# A nanobody against a stress-response A/B barrel protein

Our target is a stress-response A/B barrel domain-containing protein from Bacteroidia: MKNAPSDVLVHHVYFWLHEPDSPDAREQMQRALEELSTIETIRYAHLGVPAATESRDVVDHSYTYSLMLFFDSKEDQDSYQIDSQHLQFVEENQHLWERVIVYDSVKW

Our starting binder is a nanobody of 116 residues: EVQLVESGGGQVETGGSLRLSCQASGSTSSIDLMAWFRQRPGKEREFVATILISNGYTTYGSSVKGRFTISRDNAKSTVYLQMNSLKPEDTAVYYCYALVGFFDSWGQGTQVTVSS

Predicted starting complex, target first:
Amino acid sequence: MKNAPSDVLVHHVYFWLHEPDSPDAREQMQRALEELSTIETIRYAHLGVPAATESRDVVDHSYTYSLMLFFDSKEDQDSYQIDSQHLQFVEENQHLWERVIVYDSVKW
Amino acid sequence: EVQLVESGGGQVETGGSLRLSCQASGSTSSIDLMAWFRQRPGKEREFVATILISNGYTTYGSSVKGRFTISRDNAKSTVYLQMNSLKPEDTAVYYCYALVGFFDSWGQGTQVTVSS
Repeated sequence: MKNAPSDVLVHHVYFWLHEPDSPDAREQMQRALEELSTIETIRYAHLGVPAATESRDVVDHSYTYSLMLFFDSKEDQDSYQIDSQHLQFVEENQHLWERVIVYDSVKW
Repeated sequence: EVQLVESGGGQVETGGSLRLSCQASGSTSSIDLMAWFRQRPGKEREFVATILISNGYTTYGSSVKGRFTISRDNAKSTVYLQMNSLKPEDTAVYYCYALVGFFDSWGQGTQVTVSS
């Protein structure tokens, strides 16, 4: 039975790569994101690229990769942040990206 | 950009204590977490301890849990590693680490030597 006060937190990250057209950079980034998403406290992960939707002023297709992670609580996200796999992800792969933006949200 | 300077390393007998310090400079208000890693002779670098700067949440490597304590002084942009009950296998170069978003910074390392 699920606890009633659980707050689902969505951690949504957008990456812009230095070389977004490089097959080697893309292969490394995809492997890295897959490995990152194995961290135990992640409830659900969606790993994506910009969808081929219409270009509109409010739609930003300029990013290279999207990482959307669901956590059962702020505590689970904090545990993810300090997990050694997360630190290793940054150490090994930060040379790939030039810009990163995060949007964290909870259910209303 | 963040620069990290470690201090407090040295030689100590088995069972002794040392306190390492790591002072951050530069864009220190942007630091999300700080950590300690170590590299023992002939081994790969390994995780020791991490602290989230905003709320002080911590985690430890299994080999040091219960003996080492990471702490912070946000006013000085400094984290500490209190190392108690030191053993010869704790002999290593200890590195300070900081994470700013999705970019990290590393210190130059400080040597800790535990003699029998």

The site is the target's helical stretch from Glu75 to Gln94, together with Trp97 in a loop and neighbouring strand residues such as Val13, Phe15 and Val100. Numbering runs sequentially along each chain, without an antibody scheme.

Nothing here is measured: structures and binding effects alike are computational predictions. Each candidate makes substitutions in the binder and faces the incumbent, our best design so far.

## CDR2 and the helical face

We begin with T50W and Y57T in CDR2. Both original residues lie against the target's Ile82, and Tyr57 also covers its Asp78 and Ser79. Relative to the starting design, the predicted interaction is far weaker. Trp50 still meets Ile82, but Thr57 holds nothing steadily and contacts elsewhere slip, perhaps because tryptophan crowds the interface.

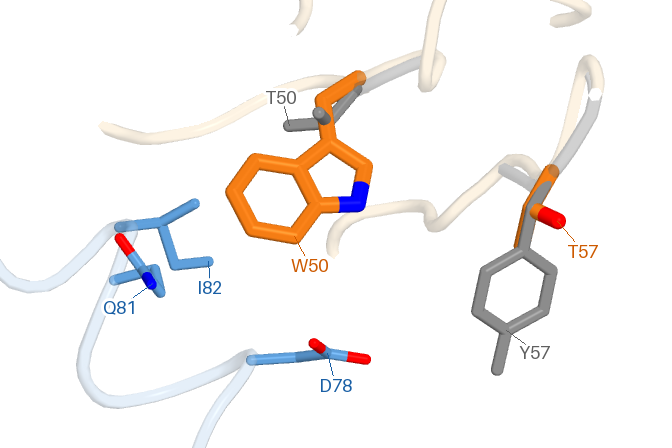
T50W and Y57T near target Asp78, Gln81 and Ile82, with the old binder overlaid on the new pose: old side chains gray, new ones orange, target residues blue. These views use one predicted model apiece and draw its polar contacts as dashes; the text counts only contacts that most of the models share.

Next, Y57S removes that same ring, while L99I reshapes a CDR3 side chain resting on the target's Val90. The computed outcome is no real change in binding. Ser57 only grazes Ile82, while Ile99 adds target Leu87. Either that compensates or the ring is dispensable, which points suspicion for the earlier loss toward Trp50.

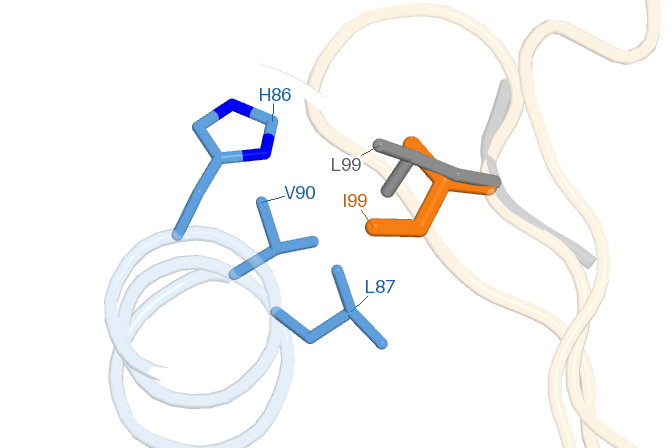
L99I beside target His86, Leu87 and Val90.

Now take L52A and F103H. The binder's Leu52 sits on target Asp78 and Ile82, and its Phe103 on target Trp97. Should both be made, recognition is expected to deteriorate sharply. Each replacement merely brushes the target, so lost nonpolar packing is a plausible cause.

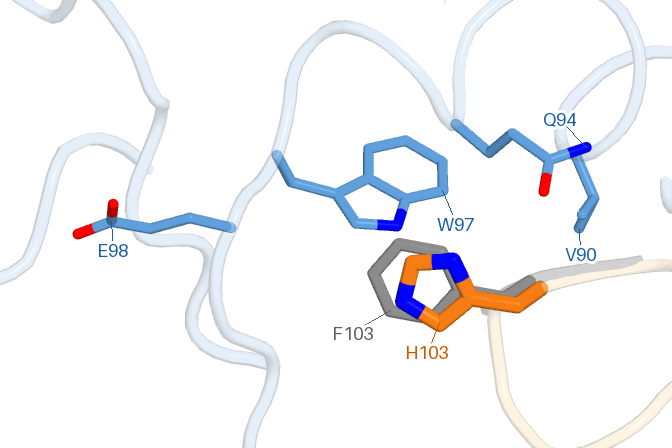
F103H with target Val90, Gln94, Trp97 and Glu98.

Consider N55S, L99R and D104V. Asn55 hydrogen-bonds to the target's Asp78, Leu99 touches its Val90, and Asp104 touches Val90 and bonds to Gln94. This variant looks like a much worse binder in the model. Arg99 finds hydrogen bonds to target Gln81 and His86, but the side-chain bonds at 55 and 104 vanish, as does binder Arg45's salt bridge to target Glu91. Burying a charge at 99 may also be costly.

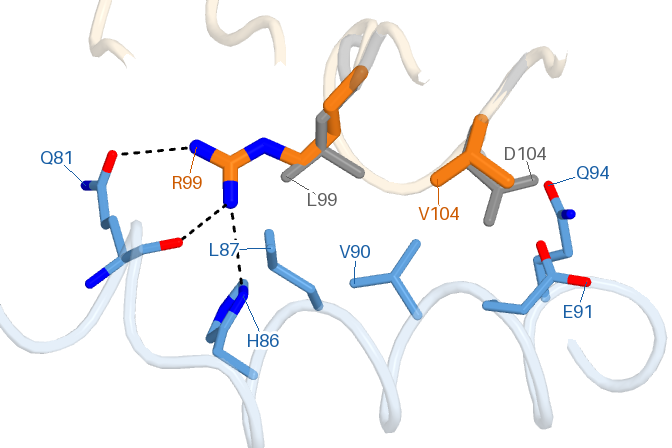
D104V and L99R among target Gln81, His86, Leu87, Val90, Glu91 and Gln94.

L33P changes a CDR1 residue lying across target Ile82 and Leu87, and F103I replaces the ring on target Trp97. The pair makes the predicted interaction far weaker than the incumbent's. Pro33 loses Leu87 and Ile103 hardly reaches Trp97, suggesting that greasiness without the right shape is insufficient.

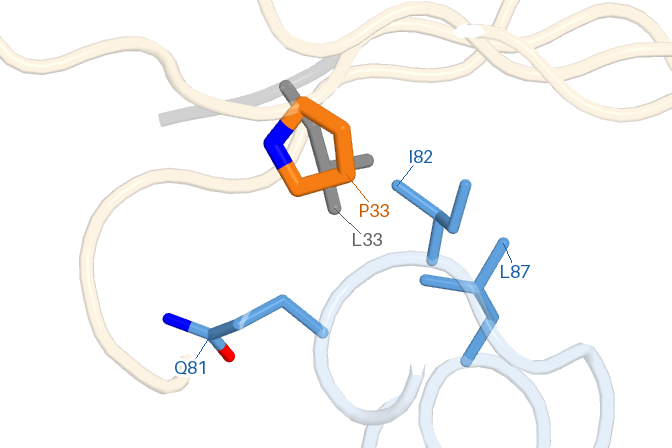
L33P near target Gln81, Ile82 and Leu87.

## CDR3 and the strand pocket

Here we try Y57W and F102Y. Tyr57 covers target Asp78, Ser79 and Ile82, while Phe102 occupies a pocket lined by the target's Val13, Phe15, Phe89, Trp97, Val100 and Val102. The outcome is a predicted gain in binding, and this becomes the incumbent. Trp57 shifts from Ile82 to Glu75. Tyr102 keeps the packing and adds hydrogen bonds to target His11 and Tyr80, so its hydroxyl plausibly satisfies polar groups in an otherwise oily pocket.

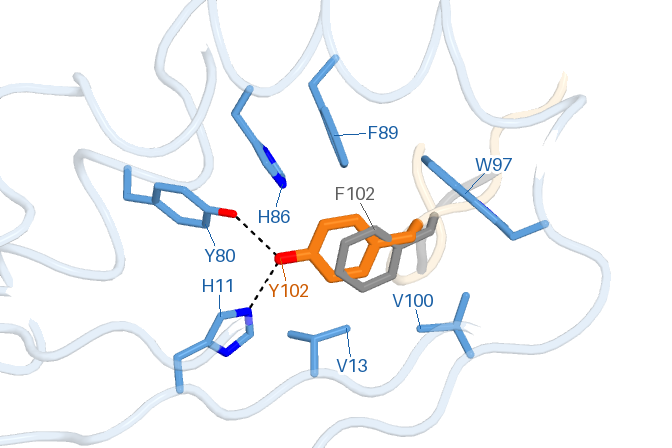
F102Y among target His11, Val13, Tyr80, His86, Phe89, Trp97 and Val100.

L99V shortens the side chain on target Val90, and Y102F removes that bonded hydroxyl. With both made, modelled recognition deteriorates. Val99 still touches Val90 and Phe102 still fills the pocket, leaving the missing bonds to His11 and Tyr80 as the likelier explanation.

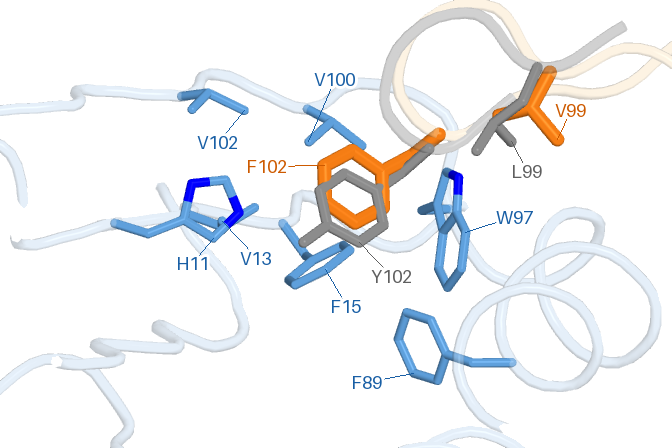
Y102F and L99V, with target His11, Val13, Phe15, Phe89, Trp97, Val100 and Val102.

We turn to T50A, on target Ile82, and D104A, at target Val90 and Gln94. The variant looks like a better binder by prediction, so both substitutions are carried forward. Ala50 keeps Ile82, Ala104 keeps only its backbone bond to Gln94, and binder Leu33, Phe37 and Phe47 regain helical contacts. Smaller side chains may let the surfaces settle, and removing an acid near target Glu91 may help.

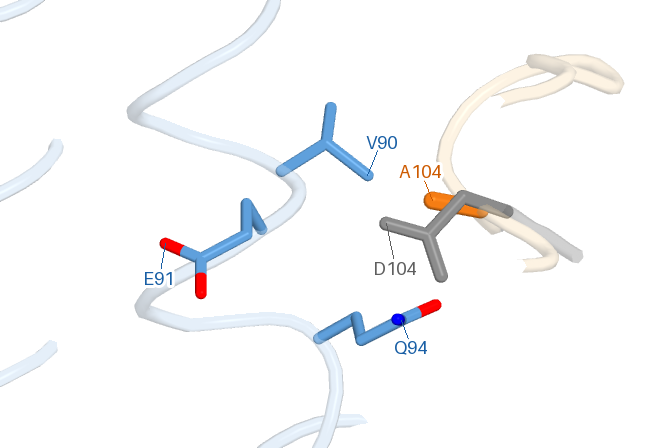
D104A beside target Val90, Glu91 and Gln94.

The next candidate combines L52K at target Asp78, T59S at target Ile82, and Y102W in the pocket. Relative to the incumbent, the computed interaction is weaker. Ser59 retains its contact, and Lys52 forms a salt bridge with Asp78 but approaches the target's like-charged Lys74. Trp102 packs broadly without bonding to His11 or Tyr80, so bulk seems a poor replacement for the hydroxyl.

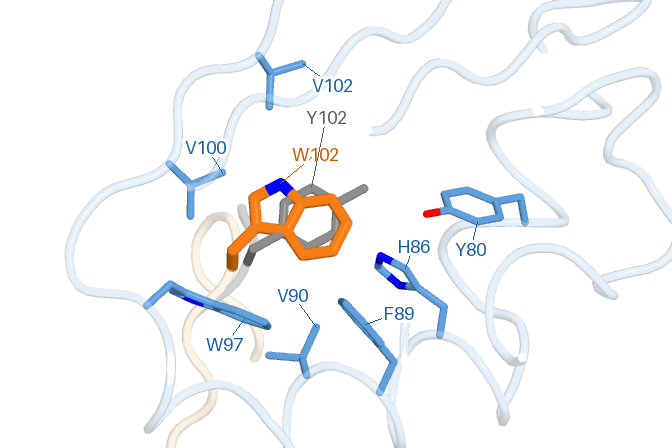
Y102W among target Tyr80, His86, Phe89, Val90, Trp97, Val100 and Val102.

W57Y, Y102F and A104D restore starting residues. At stake are Trp57's contact with target Glu75, Tyr102's pocket bonds, and Ala104's backbone bond to target Gln94. The outcome is a predicted loss of binding. Tyr57 trades Glu75 for Ile82 and Asp104 adds a side-chain bond to Gln94, but Phe102 again lacks the hydroxyl's bonds, a probable contributor.

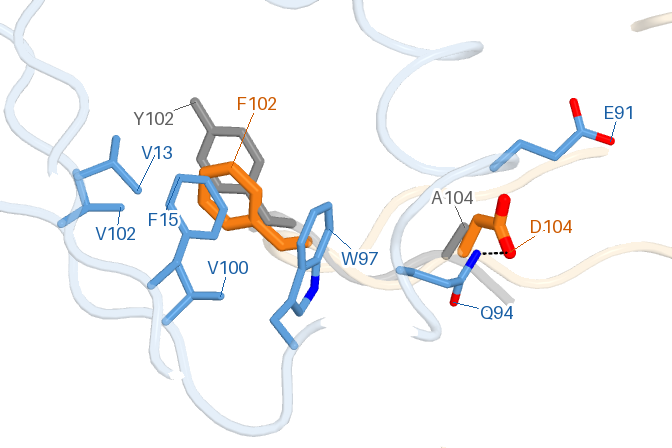
Y102F and A104D, with target Val13, Phe15, Glu91, Gln94, Trp97, Val100 and Val102.

What about Y102R in the pocket, with A104G beside target Gln94? Should these be made, recognition is expected to deteriorate greatly. Gly104 preserves the backbone bond. Arg102 bonds to target His11 but abandons Val13, Phe15 and Phe89, probably because a flexible, charged chain suits this nonpolar lining badly.

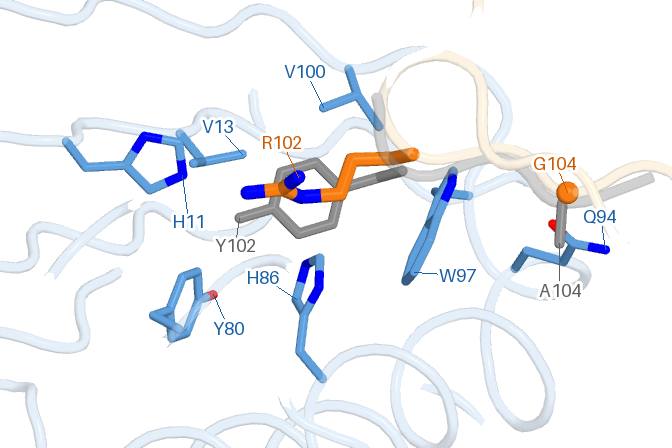
Y102R and A104G, with target His11, Val13, Tyr80, His86, Gln94, Trp97 and Val100.

## The rim around Asp78 and Val90

Now come W57R, L99R and F103G. Trp57 lies along target Glu75, Asp78 and Ser79, Leu99 on target Val90, and Phe103 on target Trp97 and Val100. In the model, this looks like a far worse binder. Arg57 makes a salt bridge with Glu75 and Arg99 bonds to target Gln81 and His86, but these apparently cannot repay the packing lost at 99 and 103.

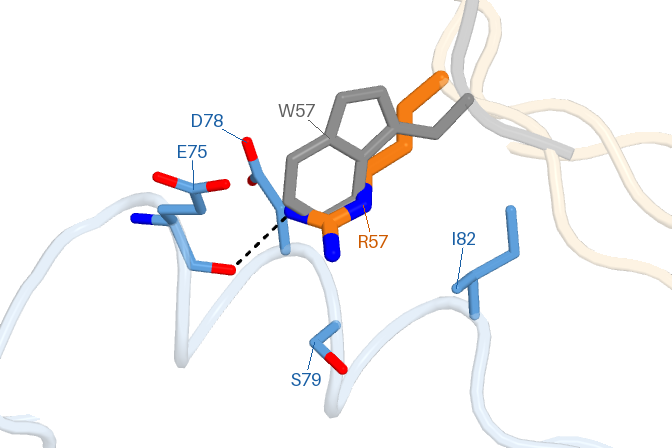
W57R beside target Glu75, Asp78, Ser79 and Ile82.

N55D alters the hydrogen-bond partner of target Asp78, and L99M the residue on target Val90. Together they make the predicted interaction weaker. Met99 spreads onto target His86 and Leu87. Asp55 pairs with target Lys74 but sits close to Asp78, so repulsion may outweigh the added contacts.

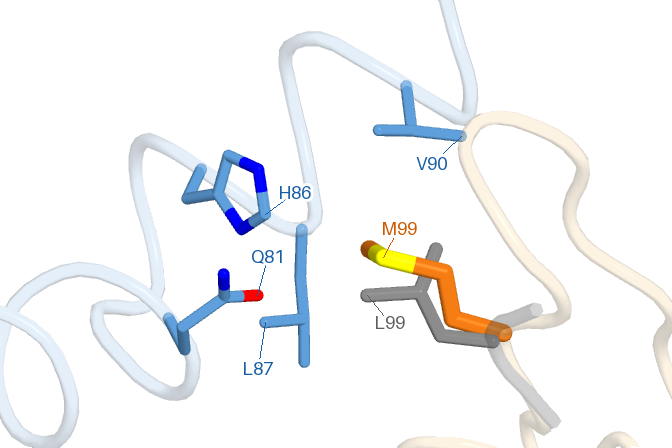
L99M near target Gln81, His86, Leu87 and Val90.

Then we have L52N at target Asp78, W57R along target Glu75 to Ser79, and A104N at target Gln94. The computed outcome is essentially unchanged binding. Asn52 makes only glancing contact, Arg57 lies on Asp78, Ser79 and Ile82, and Asn104 bonds to Glu91 and Gln94. Gains may offset losses, and arginine at 57 appears tolerable.

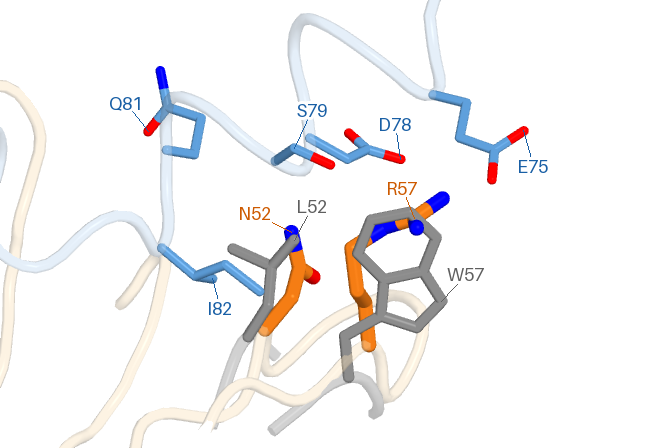
W57R and L52N, with target Glu75, Asp78, Ser79, Gln81 and Ile82.

## From Ile82 to Glu91 and Trp97

Take L33V, A50G and Y97R. Leu33 touches target Ile82 and Leu87, Ala50 touches Ile82, and the binder's Tyr97 rests on Leu87 and bonds to its backbone. With these made, predicted recognition improves, giving a new incumbent. Val33 keeps its contacts while Gly50 nearly withdraws. Binder Arg97 and Arg45 both form salt bridges with target Glu91, and binder Thr59 bonds to Ile82's backbone. Charge pairing and a closer fit could both contribute.

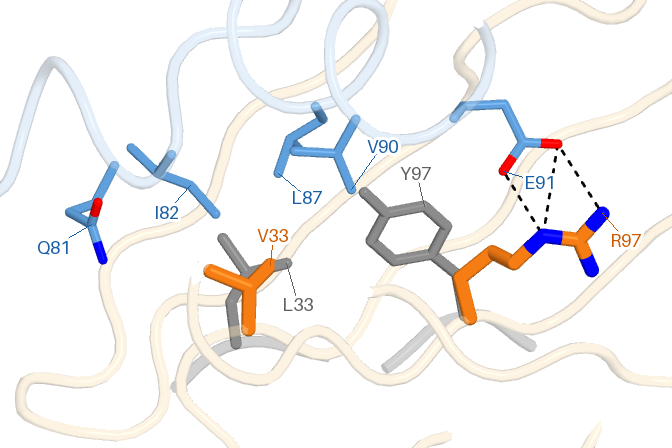
L33V and Y97R, with target Gln81, Ile82, Leu87, Val90 and Glu91.

L52E changes the leucine on target Asp78 and Ile82, R97G removes a partner of target Glu91, and Y102D replaces the pocket's ring. The variant is predicted to be a much worse binder. Glu52 confronts Asp78, Gly97 has no lasting contact, and Asp102 bonds to target His86 while giving up most of the pocket. Any of these could be responsible.

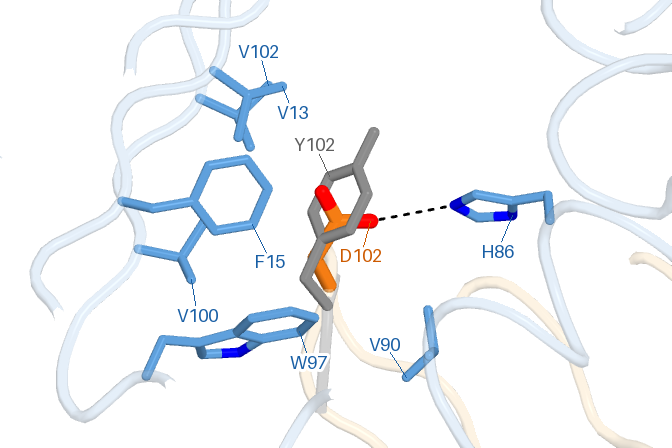
Y102D among target Val13, Phe15, His86, Val90, Trp97, Val100 and Val102.

D32E and I51V change residues that only skim target Gln81 and Ile82, respectively, while F103Y modifies the ring on target Trp97 and Val100. The modelled interaction is neither stronger nor weaker, so the incumbent stays. Val51 remains peripheral, Glu32 bonds to Gln81, and Tyr103 keeps its packing and bonds to target Glu98's backbone. The new bonds bring no evident benefit, perhaps because water serves as well there.

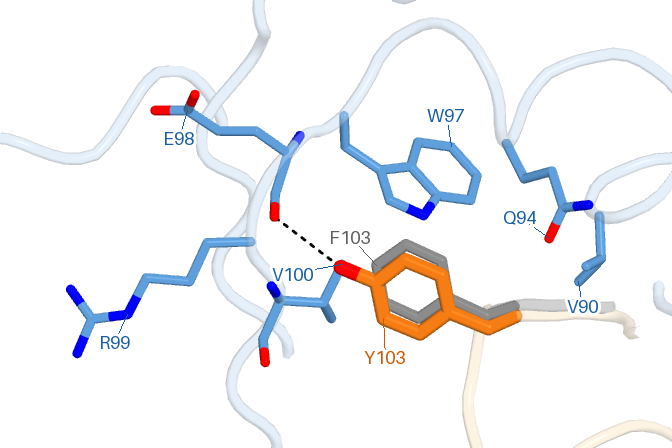
F103Y with target Val90, Gln94, Trp97, Glu98, Arg99 and Val100.

## What this target wants

The best design overall carries L33V, T50G, Y57W, Y97R, F102Y and D104A. It is predicted to bind far better than the start, with a confidently modelled interface.

Its sequence is: EVQLVESGGGQVETGGSLRLSCQASGSTSSIDVMAWFRQRPGKEREFVAGILISNGWTTYGSSVKGRFTISRDNAKSTVYLQMNSLKPEDTAVYYCRALVGYFASWGQGTQVTVSS

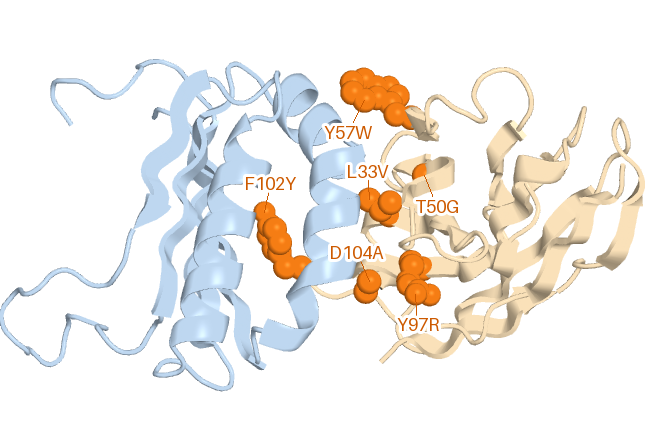
The final complex, with the target pale blue, the binder pale orange, and side chains that differ from the start as orange spheres.

Because substitutions come in groups, individual credit remains an inference. The predictions favor tyrosine at binder position 102, filling the pocket while bonding to target His11 and Tyr80, and phenylalanine or tyrosine at 103 against target Trp97. They favor leucine or isoleucine at 99 over target Leu87 and Val90, and arginines at 45 and 97 facing target Glu91.

Around target Ile82, they favor valine or leucine at binder position 33 and a very small residue at 50. The best design has leucine at 52, tryptophan at 57 and alanine at 104, though these positions seem to allow alternatives.

They disfavor charge at 99 or 102, bulk at 50, proline at 33, acids facing target Asp78, and losing the six-membered ring at 103. Against this target, extra polar contacts are not predicted to make up for lost packing in the pocket.